# A nanobody against archaeal ribosomal protein eS17

The target was eS17, an archaeal protein of the small ribosomal subunit. All structures and outcomes here were computed, and none was tested experimentally.

Target sequence: MGRIKQASLKRVANDLMENYGGEFTTDFDTDKFKVQEHTDVRSKKIRNRIAGYIVKVTRNKEAEERKEQESLIESSDSKPTDMEQE

Starting nanobody: QVKLQESGGGLVQPGESLTLSCAVSVRDFIPNYMGWYRQAPGKQREMVASINRNGNPIYLDSVKGRFTVSRDNTKNTVKLQMNSLKPEDTAIYYCNALWISDDDIYTYWGQGTQVTVSS

Folding the sequences together gives this model.
Amino acid sequence: MGRIKQASLKRVANDLMENYGGEFTTDFDTDKFKVQEHTDVRSKKIRNRIAGYIVKVTRNKEAEERKEQESLIESSDSKPTDMEQE
Amino acid sequence: QVKLQESGGGLVQPGESLTLSCAVSVRDFIPNYMGWYRQAPGKQREMVASINRNGNPIYLDSVKGRFTVSRDNTKNTVKLQMNSLKPEDTAIYYCNALWISDDDIYTYWGQGTQVTVSS
């Protein structure tokens, strides 16, 4: 039951992030407002659920990017070279 | 009752084009989203293209630049223009429509239309 609704929330959220992704942040209140601005969704409950998912995805994306940067730094530690090799 | 009917599938050669069409038999409600999913044998169903009520689309990365989704809210139809078709595009293509109500999100599916791109 909830998985079907979650997939639908993901679809709406992914549309918003693809078309307006630069406007979304990790701040729930900001993202709620942006969802309201860019959709004709009248339900506050549904808007809040969409915004919550966007916050979650944005936080996960930032964490993955930081993890990737840390991995690249660890790999480069085995070479006594400066940043110019990048 | 909401009913979705796909048309336009078929067998084509690599590099050729097809246009899929889907008509939504609905009362007076325009779907918030319409789109196309596909499922090849032995694979999971994946979203190919989605288009919101304002005409803003999103696409699966592997079809960007080749496929174009469009909708006509007056006729309640969605179309998928598929250009430069490849054998990996072979699948059953499903029309999909999504409504957002005060309480819930409702999703409806068509029966599917076969697209086969010969290898």

Numbering is sequential along each chain, without an antibody scheme. The nanobody sat against a target helix, with Tyr33 of CDR1 on the target's Val12 and Asp15, and hydrogen bonds from Ser50, Asn96 and the Met34 backbone converging on the target's Arg11. CDR2 lay along target residues Asp15 to Tyr20, while CDR3 spanned Lys5 to Val12 and reached Val41, Ser43 and Ile46. All substitutions below are in the nanobody.

## 1. Asp102Ala

Asp102 in CDR3 made a backbone hydrogen bond to the target's Ser43. The modelled interface was rated about the same, and Asp stayed. The mutant could not be placed reliably, however, so this is weak evidence that alanine is tolerated.

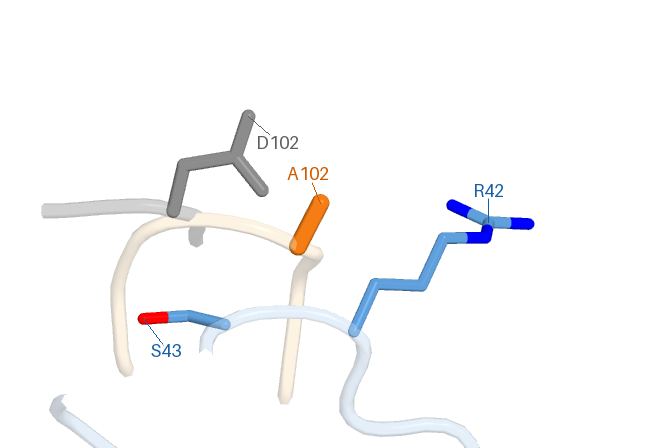
Asp102Ala near target Arg42 and Ser43, with the old side chain gray, the new one orange and target residues blue. Each close-up shows one of several predicted models, with close polar atoms joined by dashes; the text counts only contacts that most of the models share.

## 2. Asn54Arg and Ile105Thr

Asn54 in CDR2 had no consistent partner, while Ile105 in CDR3 rested against the target's Ser8, Leu9 and Ile46. The modelled interface improved, and both substitutions were kept. Arg54 only grazed the target's Glu37 to Thr39, but Thr105 hydrogen-bonded to Ser8 and the backbones of Arg3 and Lys5. Its hydroxyl may suit that polar segment, though the credit cannot be divided.

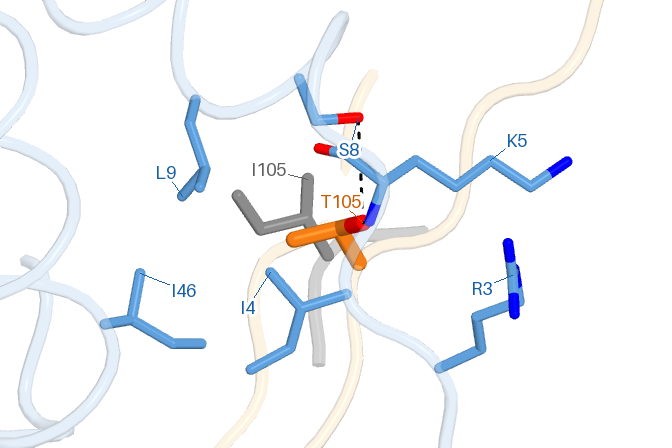
Ile105Thr with target Arg3, Ile4, Lys5, Ser8, Leu9 and Ile46.

## 3. Arg54Ser and Asn56Gly

In the best design so far, these CDR2 residues touched the target lightly, Arg54 at Glu37 to Thr39 and Asn56 at Asp15 and Tyr20. The mutant was a far poorer predicted binder and was dropped. No reliable pose emerged, and such faint contacts hardly explain the loss.

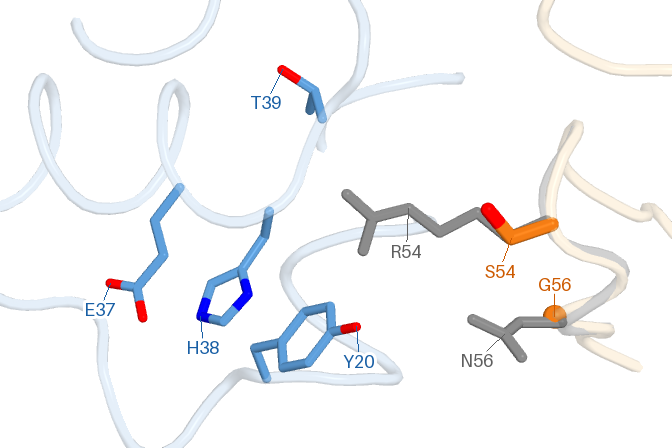
Arg54Ser and Asn56Gly overlaid on the earlier pose, near target Tyr20, Glu37, His38 and Thr39.

## 4. Asp102Trp

Asp102 still held the target's Ser43 through its backbone. With tryptophan, the modelled interface deteriorated sharply, so Asp remained. Lacking a trustworthy pose, we can only suspect that the bulky ring disturbed the loop.

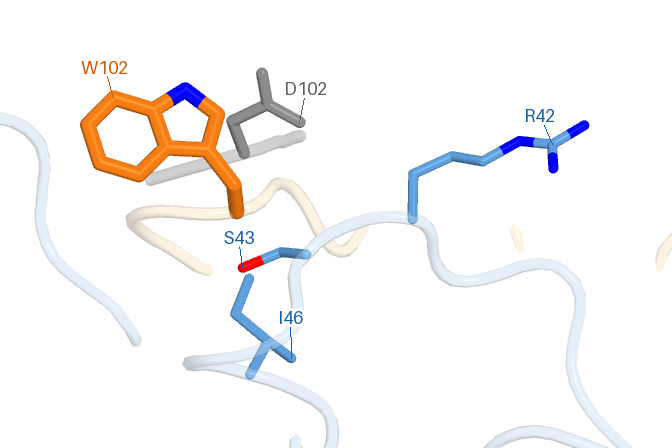
Asp102Trp overlaid on the earlier pose, near target Arg42, Ser43 and Ile46.

## 5. Tyr33Trp and Asn52His

Tyr33 lay against the target's Val12 and Asp15, and both it and Asn52 in CDR2 hydrogen-bonded to Asp15. A far poorer predicted binder resulted, and the pair was discarded. Its placement was uncertain, but either larger side chain could have upset the bonding around that carboxylate.

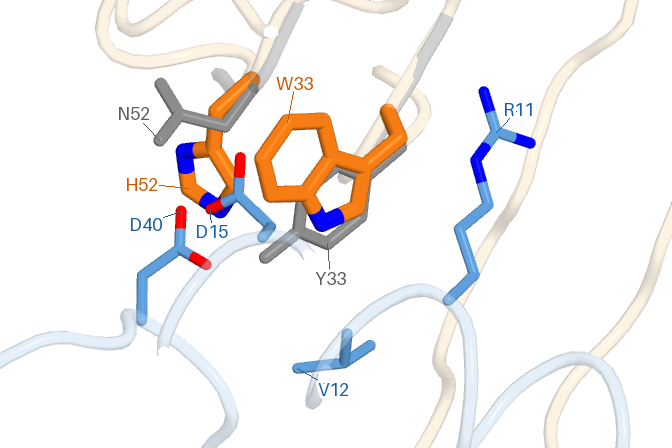
Tyr33Trp and Asn52His overlaid on the earlier pose, near target Arg11, Val12, Asp15 and Asp40.

## 6. Ile58Val and Leu98Met

Ile58 in CDR2 leaned on the target's Asp15 and Glu18, and Leu98 in CDR3 on Ser8. This mutant was a better predicted binder and became the best design so far. Val58 kept the same partners, while Met98 also reached Arg11. Flexible methionine may fit better along the arginine's aliphatic stem, although neither substitution was tried alone.

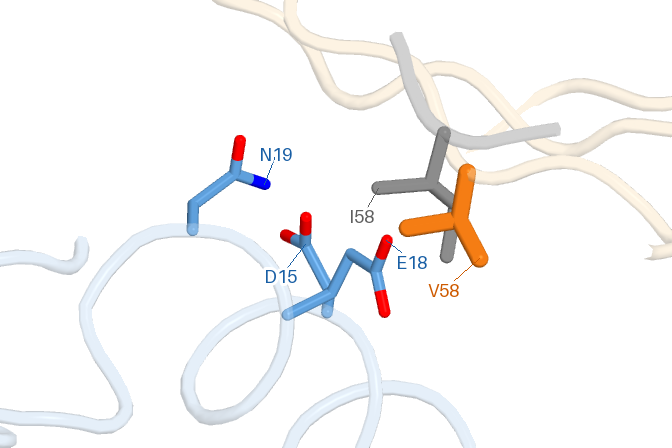
Ile58Val with target Asp15, Glu18 and Asn19.

## 7. Arg54Ile

Arg54 brushed the target's Tyr20 and Glu37 to Thr39. The modelled interface deteriorated greatly, and Arg was retained. No dependable pose was found, but a branched hydrophobe plausibly suits this polar, acidic patch poorly.

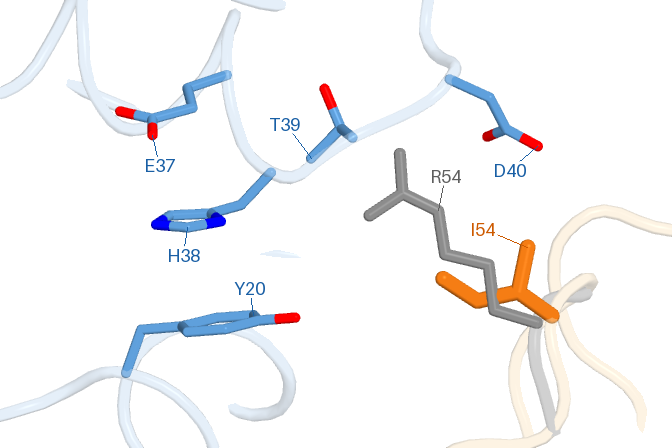
Arg54Ile overlaid on the earlier pose, near target Tyr20 and Glu37 to Asp40.

## 8. Pro57Phe, Tyr106Val and Thr107Asp

Pro57 in CDR2 grazed the target's Asn19; in CDR3, Tyr106 had no stable partner and Thr107 grazed Ser8. Together the substitutions improved the modelled interface, and all were carried forward. The Phe57 backbone hydrogen-bonded to Asn19 and Asp107 to Ser8, while Val106 stayed unengaged. Framework Tyr37 also gained a bond to the target's Arg11. Replacing proline frees a backbone NH, and aspartate complements the nearby positive charge, so either could have helped.

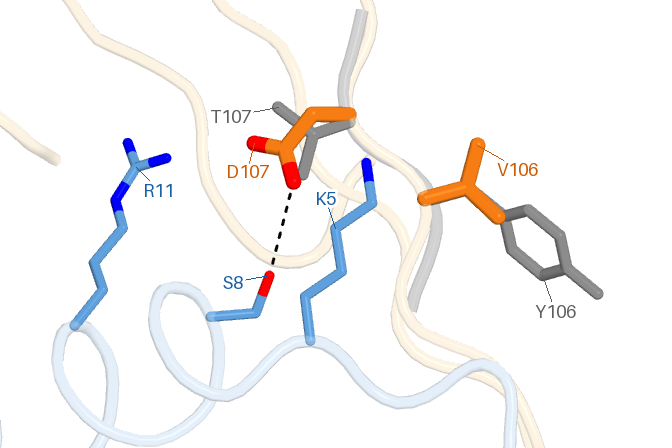
Thr107Asp and Tyr106Val with target Lys5, Ser8 and Arg11.

## 9. Ser101Val

Ser101 in CDR3 made glancing contact with the target's Ser43 and Ile46. Valine gave a poorer predicted binder and was not kept. It found no steady partner, and although Asp103 gained contacts, Tyr37 and Met98 lost theirs with the target's Arg11. A β-branched residue may have shifted the loop.

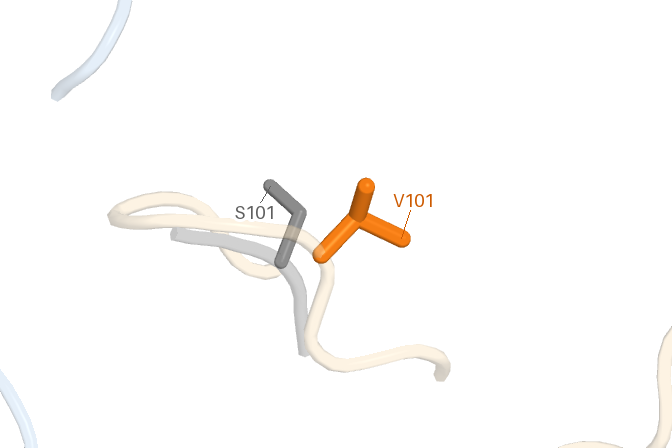
Close-up of Ser101Val, with no target residue near enough to draw.

## 10. Tyr33Gly and Phe57Trp

Tyr33 covered the target's Arg11, Val12 and Asp15, hydrogen-bonding to the last, and the Phe57 backbone bonded to Asn19. The modelled interface deteriorated severely, and the mutant was rejected. It had no credible pose. Losing the central tyrosine is the likelier cause, though Trp57 may have contributed.

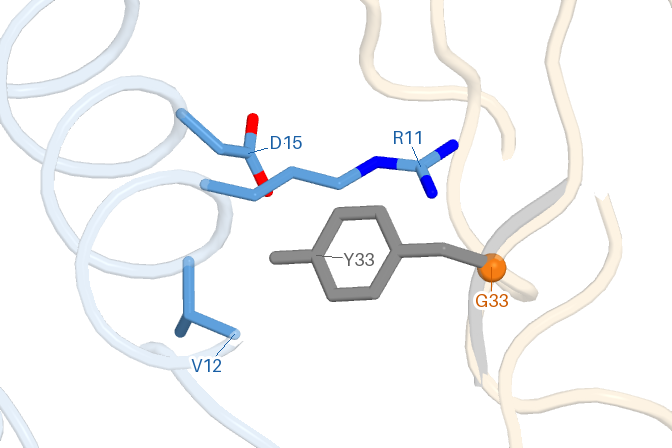
Tyr33Gly overlaid on the earlier pose, near target Arg11, Val12 and Asp15.

## 11. Arg54Lys and Asp107Thr

By now Arg54 lay against the target's His38 and Thr39, hydrogen-bonding to their backbones, while Asp107 bonded to Ser8. The mutant was a poorer predicted binder, so both residues stayed. Lys54 and Thr107 merely skimmed those sites, and Tyr37 lost its bond to the target's Arg11. Charge alone may not replace arginine's guanidinium, but the loss of Asp107 clouds that reading.

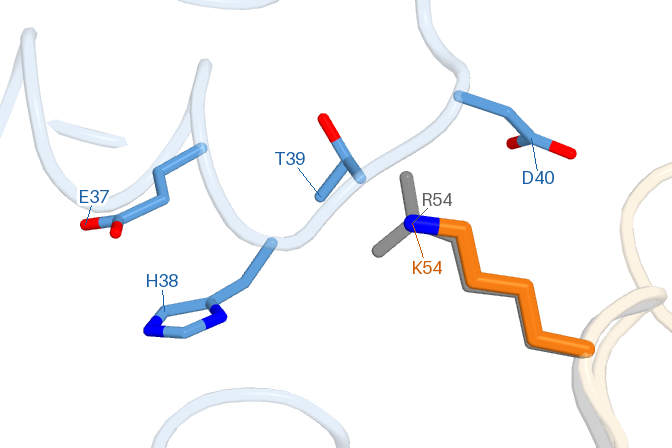
Arg54Lys with target Glu37, His38, Thr39 and Asp40.

## 12. Ser50Thr

Ser50 in CDR2 hydrogen-bonded to the target's Arg11. The modelled interface deteriorated, leaving Ser in place. Thr50 made no lasting contact, and the Met34 backbone also lost Arg11, which gained a salt bridge to Asp107. The added methyl probably crowded the arginine out of position.

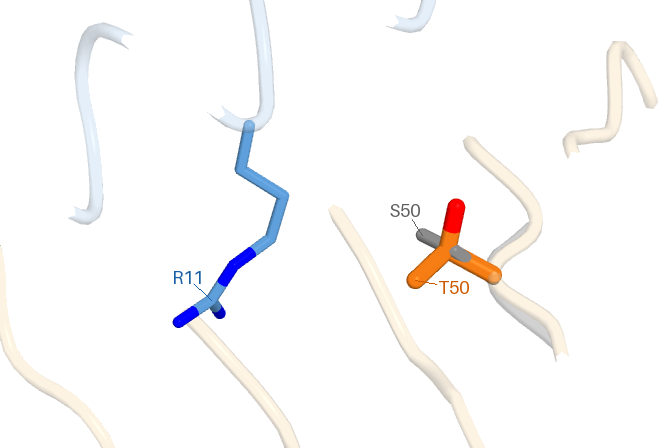
Ser50Thr with target Arg11.

## 13. Arg54Ser and Asp104Trp

Arg54 gripped the target's backbone at His38 and Thr39, and Asp104 in CDR3 formed a salt bridge with Arg3. This was a much poorer predicted binder and was set aside. Ser54 lost steady contact, and Trp104 only brushed Arg3, Ile4 and Ile46. Losing polar anchors on both flanks may have loosened the centre, where Asn52 no longer bonded to the target's Asp15.

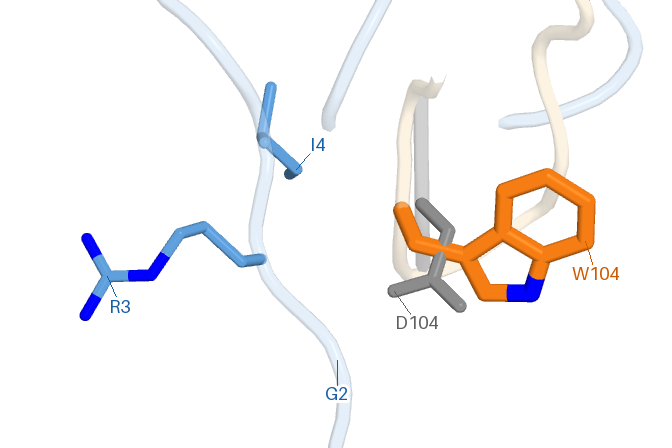
Asp104Trp with target Gly2, Arg3 and Ile4.

## 14. Thr105Phe

Thr105 hydrogen-bonded to the target's Ser8 and the backbones of Arg3 and Lys5, and touched Ile4. The modelled interface was essentially unchanged in quality, and Thr was retained. Phe105 nestled among Ile4, Ser8, Leu9, Val12 and Ile46, so hydrophobic burial apparently offset the lost hydrogen bonds.

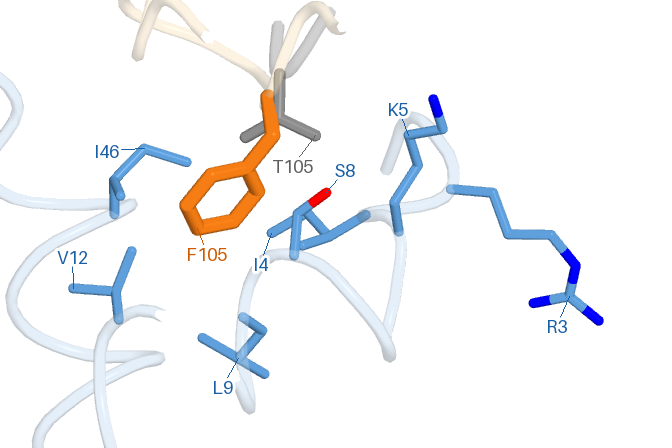
Thr105Phe with target Arg3, Ile4, Lys5, Ser8, Leu9, Val12 and Ile46.

## 15. Ser101Gly

Ser101 still only skimmed the target's Ser43 and Ile46. Glycine yielded a better predicted binder and was adopted. The contacts stayed the same and do not explain the gain. Given the valine result, the loop may prefer a small, flexible residue here.

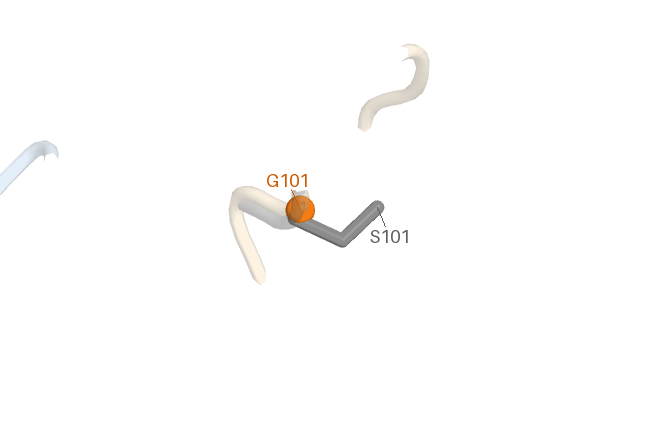
Close-up of Ser101Gly, with no target residue near enough to draw.

## 16. Asp103His and Thr105Asn

Asp103 in CDR3 formed a salt bridge with the target's Lys45. Both it and Thr105 paired with the Arg3 backbone, and Thr105 also bonded to Lys5 and Ser8. The modelled interface deteriorated, and neither substitution was kept. His103 lost the salt bridge and Asn105 the Arg3 pairing, while Asp107 lost a salt bridge to the target's Lys5. Weaker charge complementarity is a plausible cause.

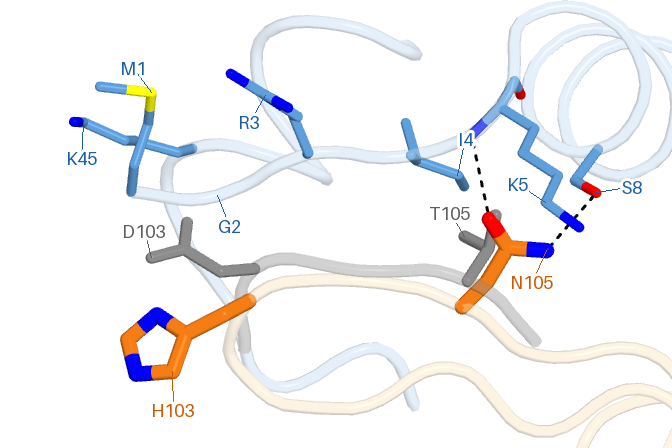
Thr105Asn and Asp103His with target Met1 to Lys5, Ser8 and Lys45.

## The final design and what the target favors

The best design overall was mutant 15, a far better predicted binder than the start, with a confidently modelled interface. It carried Asn54Arg, Pro57Phe, Ile58Val, Leu98Met, Ser101Gly, Ile105Thr, Tyr106Val and Thr107Asp.

Final nanobody: QVKLQESGGGLVQPGESLTLSCAVSVRDFIPNYMGWYRQAPGKQREMVASINRRGNFVYLDSVKGRFTVSRDNTKNTVKLQMNSLKPEDTAIYYCNAMWIGDDDTVDYWGQGTQVTVSS

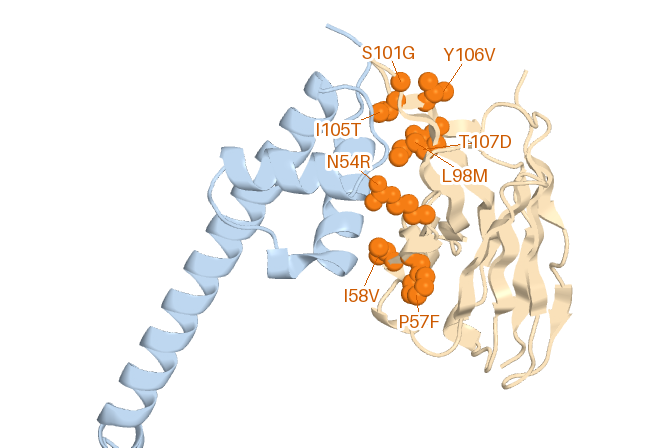
The final complex, with the target pale blue, the nanobody pale orange and substituted side chains as orange spheres.

The predictions favor a closely fitted polar core. The target's Arg11 is held by the nanobody's Ser50, Tyr37, Asn96 and Met34 backbone, with Met98 alongside, and the target's Asp15 by Tyr33 and Asn52.

On one flank, they favor arginine at nanobody position 54, reaching the target's His38 and Thr39 backbone, beside an Arg53 salt bridge to the target's Asp40. On the other, they favor CDR3 aspartates at 103, 104 and 107 facing the target's Lys45, Arg3 and Lys5, though these were changed only in combinations. Nanobody position 105 accepts a hydrogen-bonding threonine or a space-filling phenylalanine, and 101 does best as glycine.

The predictions discourage β-branching at 50, 54 and 101, tryptophan at 102 and, less certainly, replacing Tyr33 or removing the acidic CDR3 side chains that face the target's basic residues.